A histidine in a loop of the target, a bacterial ArsR family transcriptional regulator, lies where all three CDRs of the starting nanobody meet. Nearby runs a target strand whose backbone pairs with CDR3. All structures described here are computational predictions, and every outcome comes from scoring their interfaces, not from measurement.

Target sequence: MTELNQPGRQPGWNYLSNHSHVLICLVQNPHARIRDIAARVQITERAVQRILQDLEAAGVITKEKQGRRNRYTINLEGHLRHPLESHARVRDLLAFAVEEGL

Starting nanobody (VHH) sequence: EVKLVESGGGLVQPGGSLRLSCAASGGSISRSILGWYRQTPGKQRDLVADITSRGITNYGDSVKGRFTISRDNTKNTVYLQMNSLKPEDTAVYYCARFDVDKGKKYIVLTNYWGQGTQVTVSS

The two are predicted to dock like this:
């Protein structure tokens, strides 16, 4: 293929995973619907749901419901998962990636 | 404790108007994002309109130009003016309040919902 390095075109990869992208979306727009997150991250709604389940299972997000109150908690103290990044915390990722900061 | 109470729903003919009100208690809404959502049986809640603490509004495509969200922080109340109503607008309408608390260890996102008020648009 003769056009592998066209100017202005990035490779088909991103530095941050879609798990990070979903988390960024939640912090930026806490009332975002799954449909809105899916559109912004450019993945399916089913993929967003699976990512949210992963984040909850890992303790990054917890959900509570008491009557008509829903509460999401994003735990900023947890360490990142990969051994190369495990010295850093979720807040370091979010402080780096979120425009308004934390 | 935070409570949200909707009022103003009812039966109206196509082309008619309704104004929904949502009274909040249990704290000031001045820093909250407020919204109206609607739900028909078998479907998820859809955004109708929301309004930020600074007054920036956002509307669902199907209601833009017909509905107006507003807030009165001194009365702790959010409103939805619904004009040119269509049968497709028939739903239970919910008032919503979204608070974000950014702490050192946690970001806490709290969503509060009202009980809902029925709006029926039928001839």
């Amino acid at each position: 293929m003769t056009e592998l390095n066209q100017p202005g075109r990035q490779p088909g990869w991103n530095y941050l995973s879609n798990h990070s992208h979903v988390l960024i979306c939640l912090v930026q727009n806490p009332h975002a619907r799954i449909r809105d997150i899916a559109a912004r991250v450019q993945i399916t709604e089913r993929a967003v749901q699976r990512i949210l389940q992963d984040l909850e299972a890992a303790g990054v997000i917890t959900k509570e419901k008491q009557g008509r109150r829903n509460r999401y908690t994003i735990n900023l103290e947890g360490h990142l998962r990969h051994p190369l990044e495990s010295h850093a915390r979720v807040r370091d990722l979010l402080a780096f990636a979120v425009e308004e900061g934390l | 404790e935070v409570k949200l109470v909707e009022s103003g729903g009812g039966l109206v003919q196509p082309g008619g108007s309704l104004r929904l009100s949502c009274a909040a208690s249990g704290g000031s809404i001045s820093r909250s994002i407020l919204g109206w959502y609607r739900q028909t049986p078998g479907k998820q809640r859809d955004l109708v309109a929301d309004i930020t603490s600074r007054g920036i509004t956002n509307y669902g495509d199907s209601v833009k130009g017909r509905f107006t969200i507003s807030r009165d922080n001194t009365k702790n109340t959010v409103y939805l003016q619904m004009n040119s109503l269509k049968p497709e607008d028939t739903a239970v309408y919910y008032c919503a309040r979204f608070d974000v608390d950014k702490g050192k260890k946690y970001i806490v996102l709290t969503n509060y919902w009202g009980q809902g008020t029925q709006v029926t648009v039928s001839s």

Residues are numbered sequentially along each chain, not by an antibody scheme. The histidine, target His31, packs against binder Ile33 and Phe98 and hydrogen bonds to binder Asp50. Binder residues Lys105, Ile107, Leu109, Asn111 and Trp113 form a ladder of backbone hydrogen bonds with target Leu76, Ile74, Tyr72, Asn70 and Arg68, respectively. In the nanobody framework, Asp46 forms salt bridges with target Arg33 and Arg35. All substitutions are in the binder, and each mutant is compared with the parent sequence, meaning the best design up to that point.

Y112W, at the end of CDR3, ranks better and becomes the parent sequence. Tryptophan lies against target Arg69 as tyrosine does, and may cover the arginine side chain more favorably. Nearby, binder Asn111 gains packing with target Asn70, while binder Thr110 loses its hydrogen bond to target Arg71.

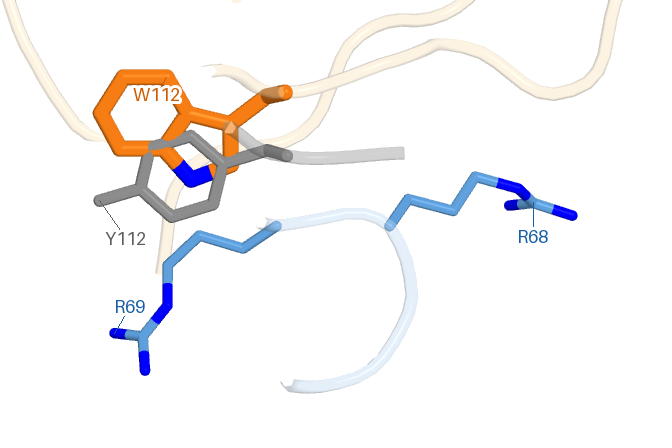
Y112W beside target Arg68 and Arg69, with the old side chain in gray, the new one in orange and target residues in blue. Throughout, dashed lines are the polar contacts of just the one model drawn; the text goes by what most predictions agree on, which may be fewer bonds.

I107L, midway along the paired stretch of CDR3, is expected to reduce affinity. Both isomers touch target Val27, Ile74 and Leu76 and keep the backbone bond to Ile74, so the contacts do not explain the loss. The β-branched isoleucine may simply suit an extended backbone and this hydrophobic patch better.

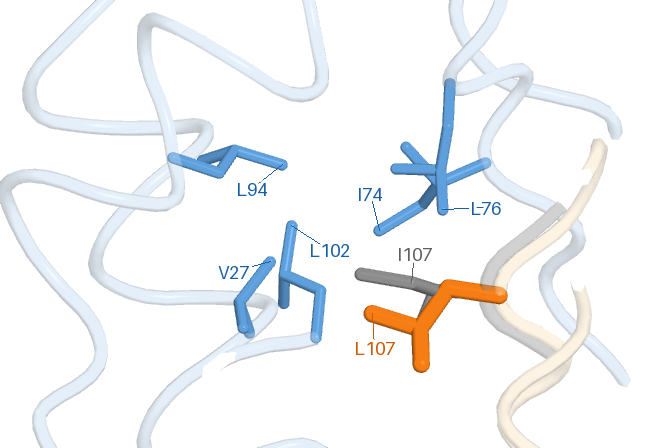
I107L among target Val27, Ile74, Leu76, Leu94 and Leu102.

L109W, one rung further along the ladder, is inferior by the score. The backbone bond and packing with target Tyr72 persist, but the side chain exchanges target Leu26 for Pro30. The indole is probably too bulky to settle where leucine does.

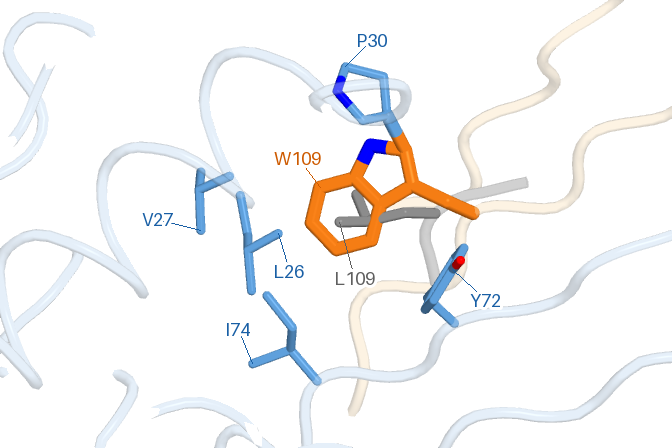
L109W with target Leu26, Val27, Pro30, Tyr72 and Ile74.

With Y106G in CDR3, the modelled interface deteriorates sharply. Tyrosine rests on target Thr73 and Asn75, whereas glycine only grazes target Ile74 and Leu76. Removing the side chain forfeits that packing and probably loosens a segment that must lie extended along the target.

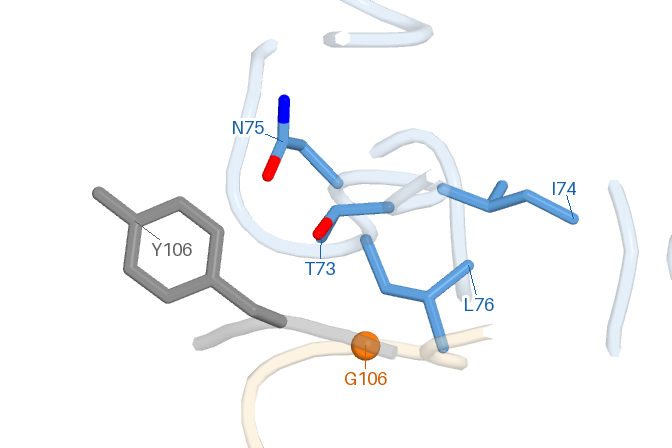
Y106G opposite the target segment from Thr73 to Leu76.

The CDR3 mutant K105L is predicted to bind more weakly. Leucine retains both the backbone bond to target Leu76 and the contact with target Glu77. Although lysine forms no salt bridge in the model, its positive charge plausibly makes it a better neighbor for that glutamate.

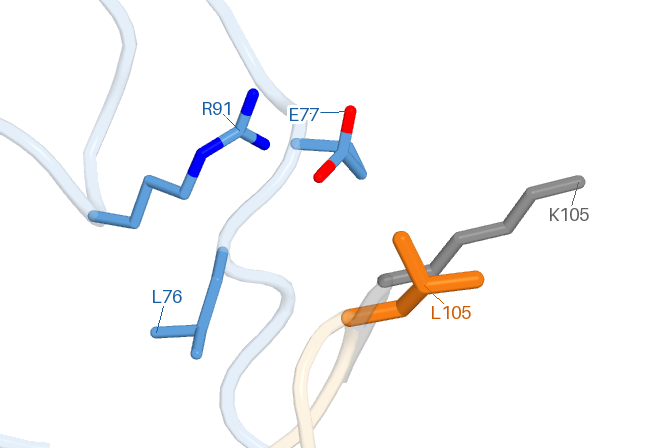
L­ysine-to-leucine substitution K105L near target Leu76, Glu77 and Arg91.

L109E ranks far worse. The parent leucine packs with target Leu26 and Tyr72, but the mutant cannot be placed reliably on the target, so its contacts are unknown. A likely cause is the cost of stripping water from a carboxylate to fit it against a nonpolar surface.

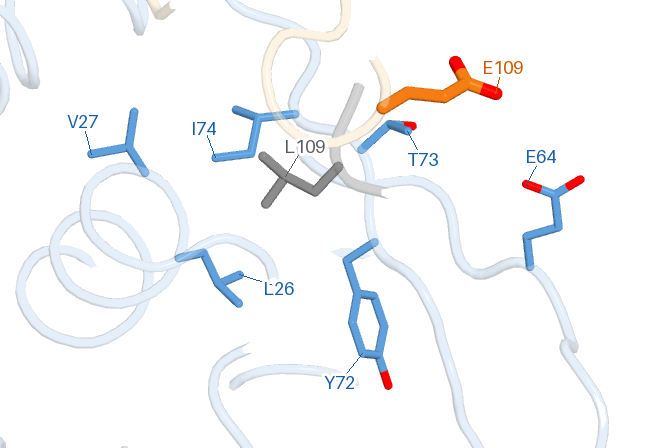
L109E with target Leu26, Val27, Tyr72 and Ile74 among the surrounding residues.

F98G, near the start of CDR3, is markedly inferior by the score. Phenylalanine leans on target His31, and without it the prediction settles on no dependable binding mode. In this parent sequence, the ring may help to hold the nanobody against the histidine loop.

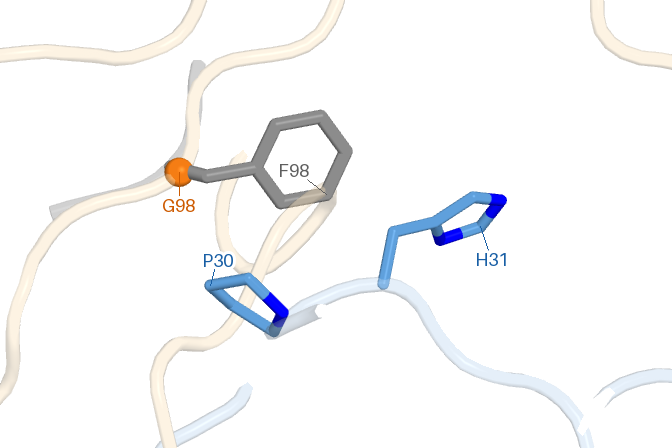
F98G, overlaid on the parent's pose, beside target Pro30 and His31.

F98T+K102N, both in CDR3, is expected to reduce affinity greatly. Thr98 replaces the ring's packing on target His31 with a hydrogen bond and touches target Pro30. Asn102 gives up lysine's hydrogen bond to the backbone of target Gly101 and nearly all contact with target Leu102. New contacts from binder Ala96 to target His31 and from the backbone of binder Gly114 to target Arg68 do not compensate. The loss cannot be assigned to either substitution alone.

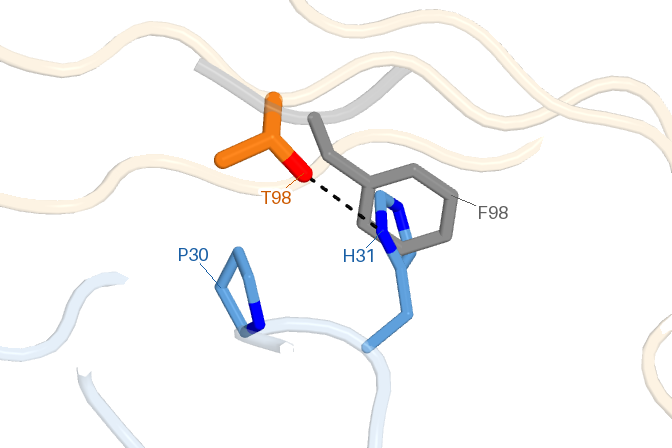
The F98T substitution next to target Pro30 and His31.

With N111I+W112L at the end of CDR3, the modelled interface improves, and this mutant becomes the parent sequence. Ile111 keeps the backbone bond to target Asn70 but trades asparagine's other contacts with that residue for packing on target Tyr72. Leu112 lies against target Arg69, as tryptophan does. Binder Lys102 also gains a hydrogen bond to the backbone of target Val27, and binder Leu109 reaches target His31. Added nonpolar contact with Tyr72 is a plausible source of the gain, though neither substitution is tested separately.

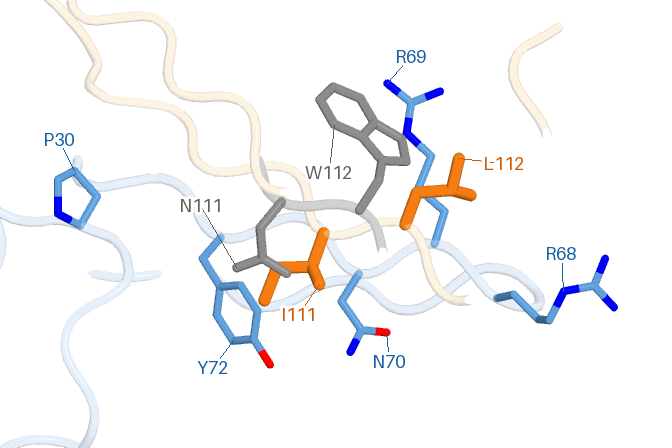
N111I+W112L with target Pro30, Arg68, Arg69, Asn70 and Tyr72.

T110S, between rungs of the CDR3 ladder, ranks about level with the parent sequence and is not kept. Threonine packs against target Arg69, while serine merely brushes target Asn70 and Arg71. That packing evidently contributes little.

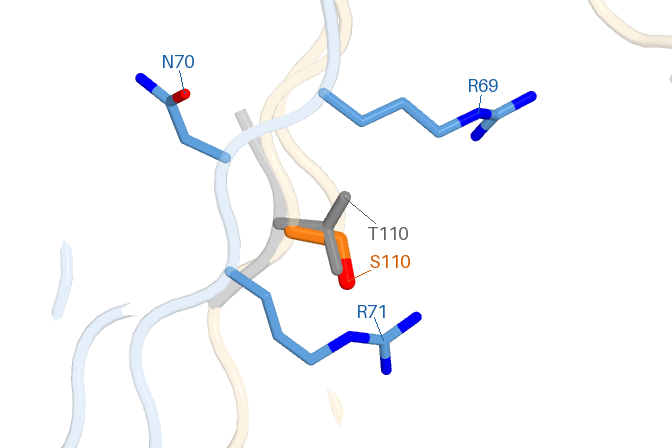
T110S alongside target Arg69, Asn70 and Arg71.

T110V leaves predicted affinity essentially unchanged, and threonine stays. Valine has nearly the same shape and preserves the contact with target Arg69. Taken with the serine mutant, this suggests that neither the hydroxyl nor the methyl group of threonine is critical.

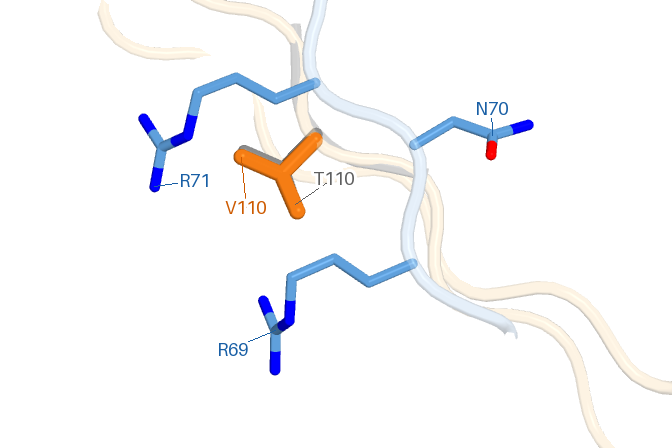
T110V alongside target Arg69, Asn70 and Arg71.

I107T is predicted to bind far more weakly. In the current parent sequence, isoleucine contacts target Val27, Pro30, Ile74 and Leu76, whereas the mutant yields no trustworthy complex. Threonine is also β-branched, so branching alone appears insufficient when the side chain is smaller and brings a hydroxyl to a hydrophobic patch.

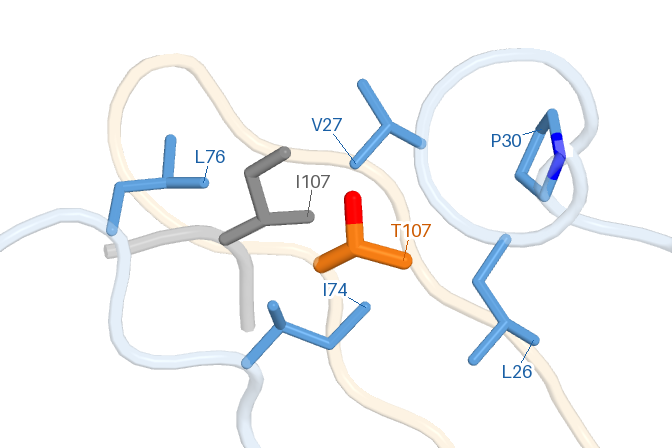
I107T among target Leu26, Val27, Pro30, Ile74 and Leu76.

V100E, in the early part of CDR3, ranks worse. Glutamate still touches target Pro30, but binder Lys102 loses its bond to the backbone of target Val27, and binder Leu109 loses contact with target His31. A charged group is probably a poorer partner than valine for the proline ring and may disturb the surrounding loop.

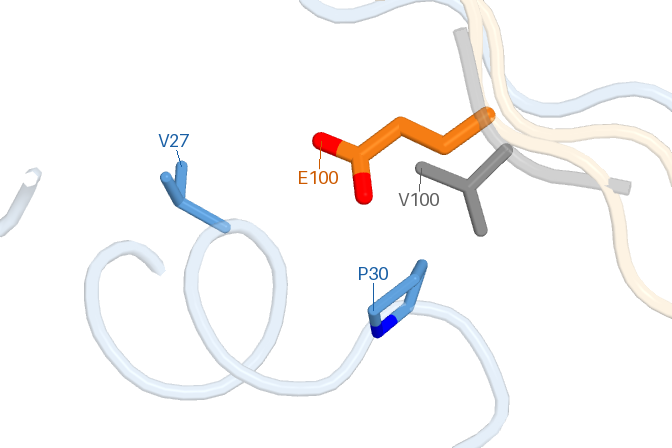
V100E near target Val27 and Pro30.

The modelled interface deteriorates severely with I107F. Phenylalanine maintains the backbone bond and the packing with target Val27, Ile74 and Leu76, and reaches target Val98 in place of Pro30. The same Lys102 and Leu109 contacts are lost from the binder as with V100E. Hydrophobicity alone seems inadequate here, perhaps because the larger ring displaces neighboring parts of CDR3.

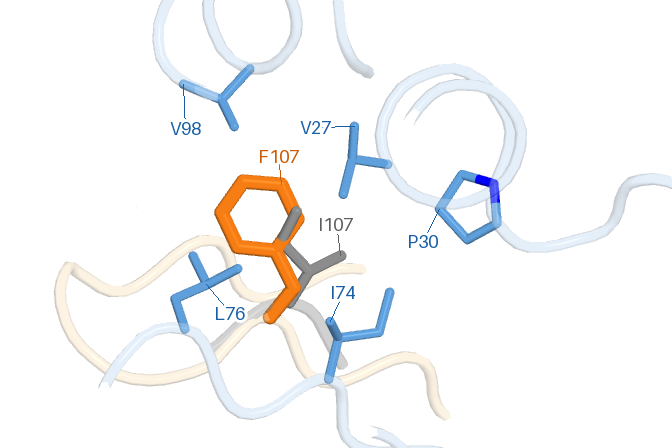
I107F among target Val27, Pro30, Ile74, Leu76 and Val98.

I107H+I111F is far inferior by the score. The parent's isoleucines cover the target's hydrophobic patch and Tyr72, respectively, and with rings at both positions no reliable arrangement emerges. The other mutants at position 107 make histidine a suspect, but the effect of Phe111 cannot be separated from it.

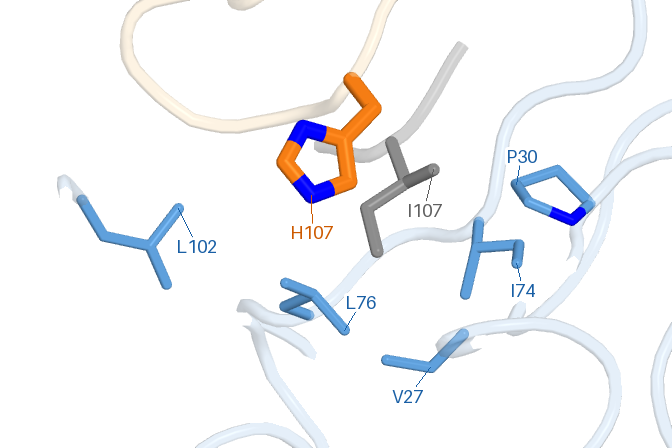
I107H, overlaid on the parent's pose, with target Val27, Pro30, Ile74, Leu76 and Leu102.

V108P, within the paired stretch of CDR3, is expected to reduce affinity substantially. Valine rests against target Arg71, while the placement of the proline mutant is too uncertain to interpret. Proline restricts backbone geometry and may distort the ladder bonds made by binder Ile107 and Leu109 on either side.

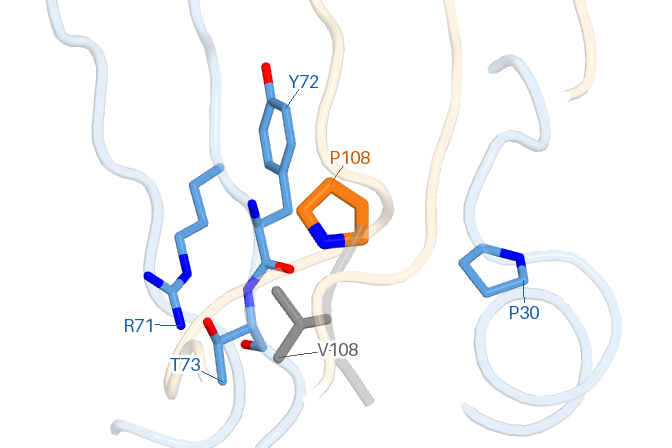
V108P, overlaid on the parent's pose, with target Pro30, Arg71, Tyr72 and Thr73.

Y106Q is comparable to the parent sequence by the score and is not carried forward. Glutamine keeps the contact with target Thr73 and gives up the one with Asn75. Set against the glycine mutant, this implies that the position needs a side chain able to lie across the target strand, but not necessarily an aromatic one.

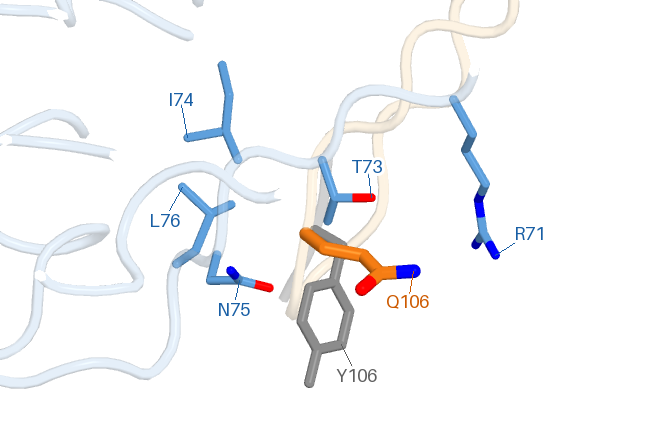
Y106Q opposite target Arg71, Thr73, Ile74, Asn75 and Leu76.

F98G, now made in the parent sequence carrying Ile111 and Leu112, is predicted to bind more tightly and is retained. Glycine makes only marginal contact with target Pro30 and His31, but the nanobody shifts on the target. Framework Tyr37 gains hydrogen bonds to the side chain and backbone of target His31, and binder Ile33 exchanges its packing on that histidine for a backbone hydrogen bond. Binder Lys102 and Ile107 both lose their contacts with target Val27. Removing the ring apparently lets the histidine approach the framework. The same substitution ranks far worse before N111I+W112L, so that pair may supply the anchoring that makes the rearrangement possible.

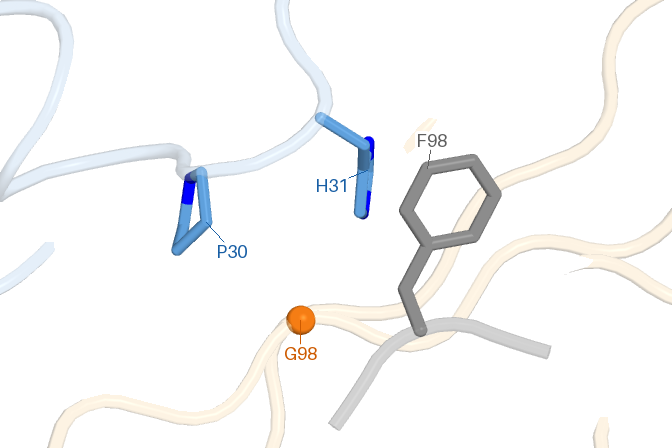
F98G beside target Pro30 and His31.

This last mutant is the best design overall. It differs from the starting nanobody by F98G+N111I+Y112L, ranks far better than it, and has a confidently predicted interface.

Final sequence: EVKLVESGGGLVQPGGSLRLSCAASGGSISRSILGWYRQTPGKQRDLVADITSRGITNYGDSVKGRFTISRDNTKNTVYLQMNSLKPEDTAVYYCARGDVDKGKKYIVLTILWGQGTQVTVSS

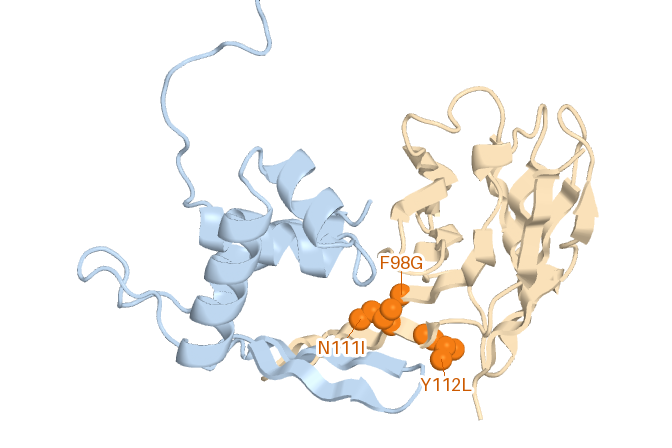
The whole final complex, with the target in pale blue, the binder in pale orange and the side chains that differ from the start as orange spheres.

Against this target, the predictions favor an extended CDR3 that pairs its backbone with the target from Arg68 to Leu76, through binder positions 105, 107, 109 and 111 and framework Trp113. Medium-sized aliphatic side chains appear to carry the core. Isoleucine is preferred at 107, against target Ile74 and Leu76, and even leucine falls short there. Leucine at 109 fits among target Leu26, Val27, Pro30, Tyr72 and Ile74. Isoleucine at 111, favored together with leucine at 112, links target Tyr72 to the histidine loop. Around this core, the models prefer valine at 100 against target Pro30, lysine at 105 beside target Glu77, and tyrosine or glutamine at 106 over target Thr73. Position 110 accepts threonine, serine or valine.

Target His31 appears to need a partner, either a phenylalanine at binder position 98 or, more favorably, hydrogen bonds from framework Tyr37 with glycine at 98. That glycine is favored only in the background containing Ile111 and Leu112, so it should not be transferred alone. The predictions disfavor polar or aromatic side chains at 107, tryptophan at 109, glutamate at 100 or 109, and glycine at 106 or proline at 108 within the paired strand.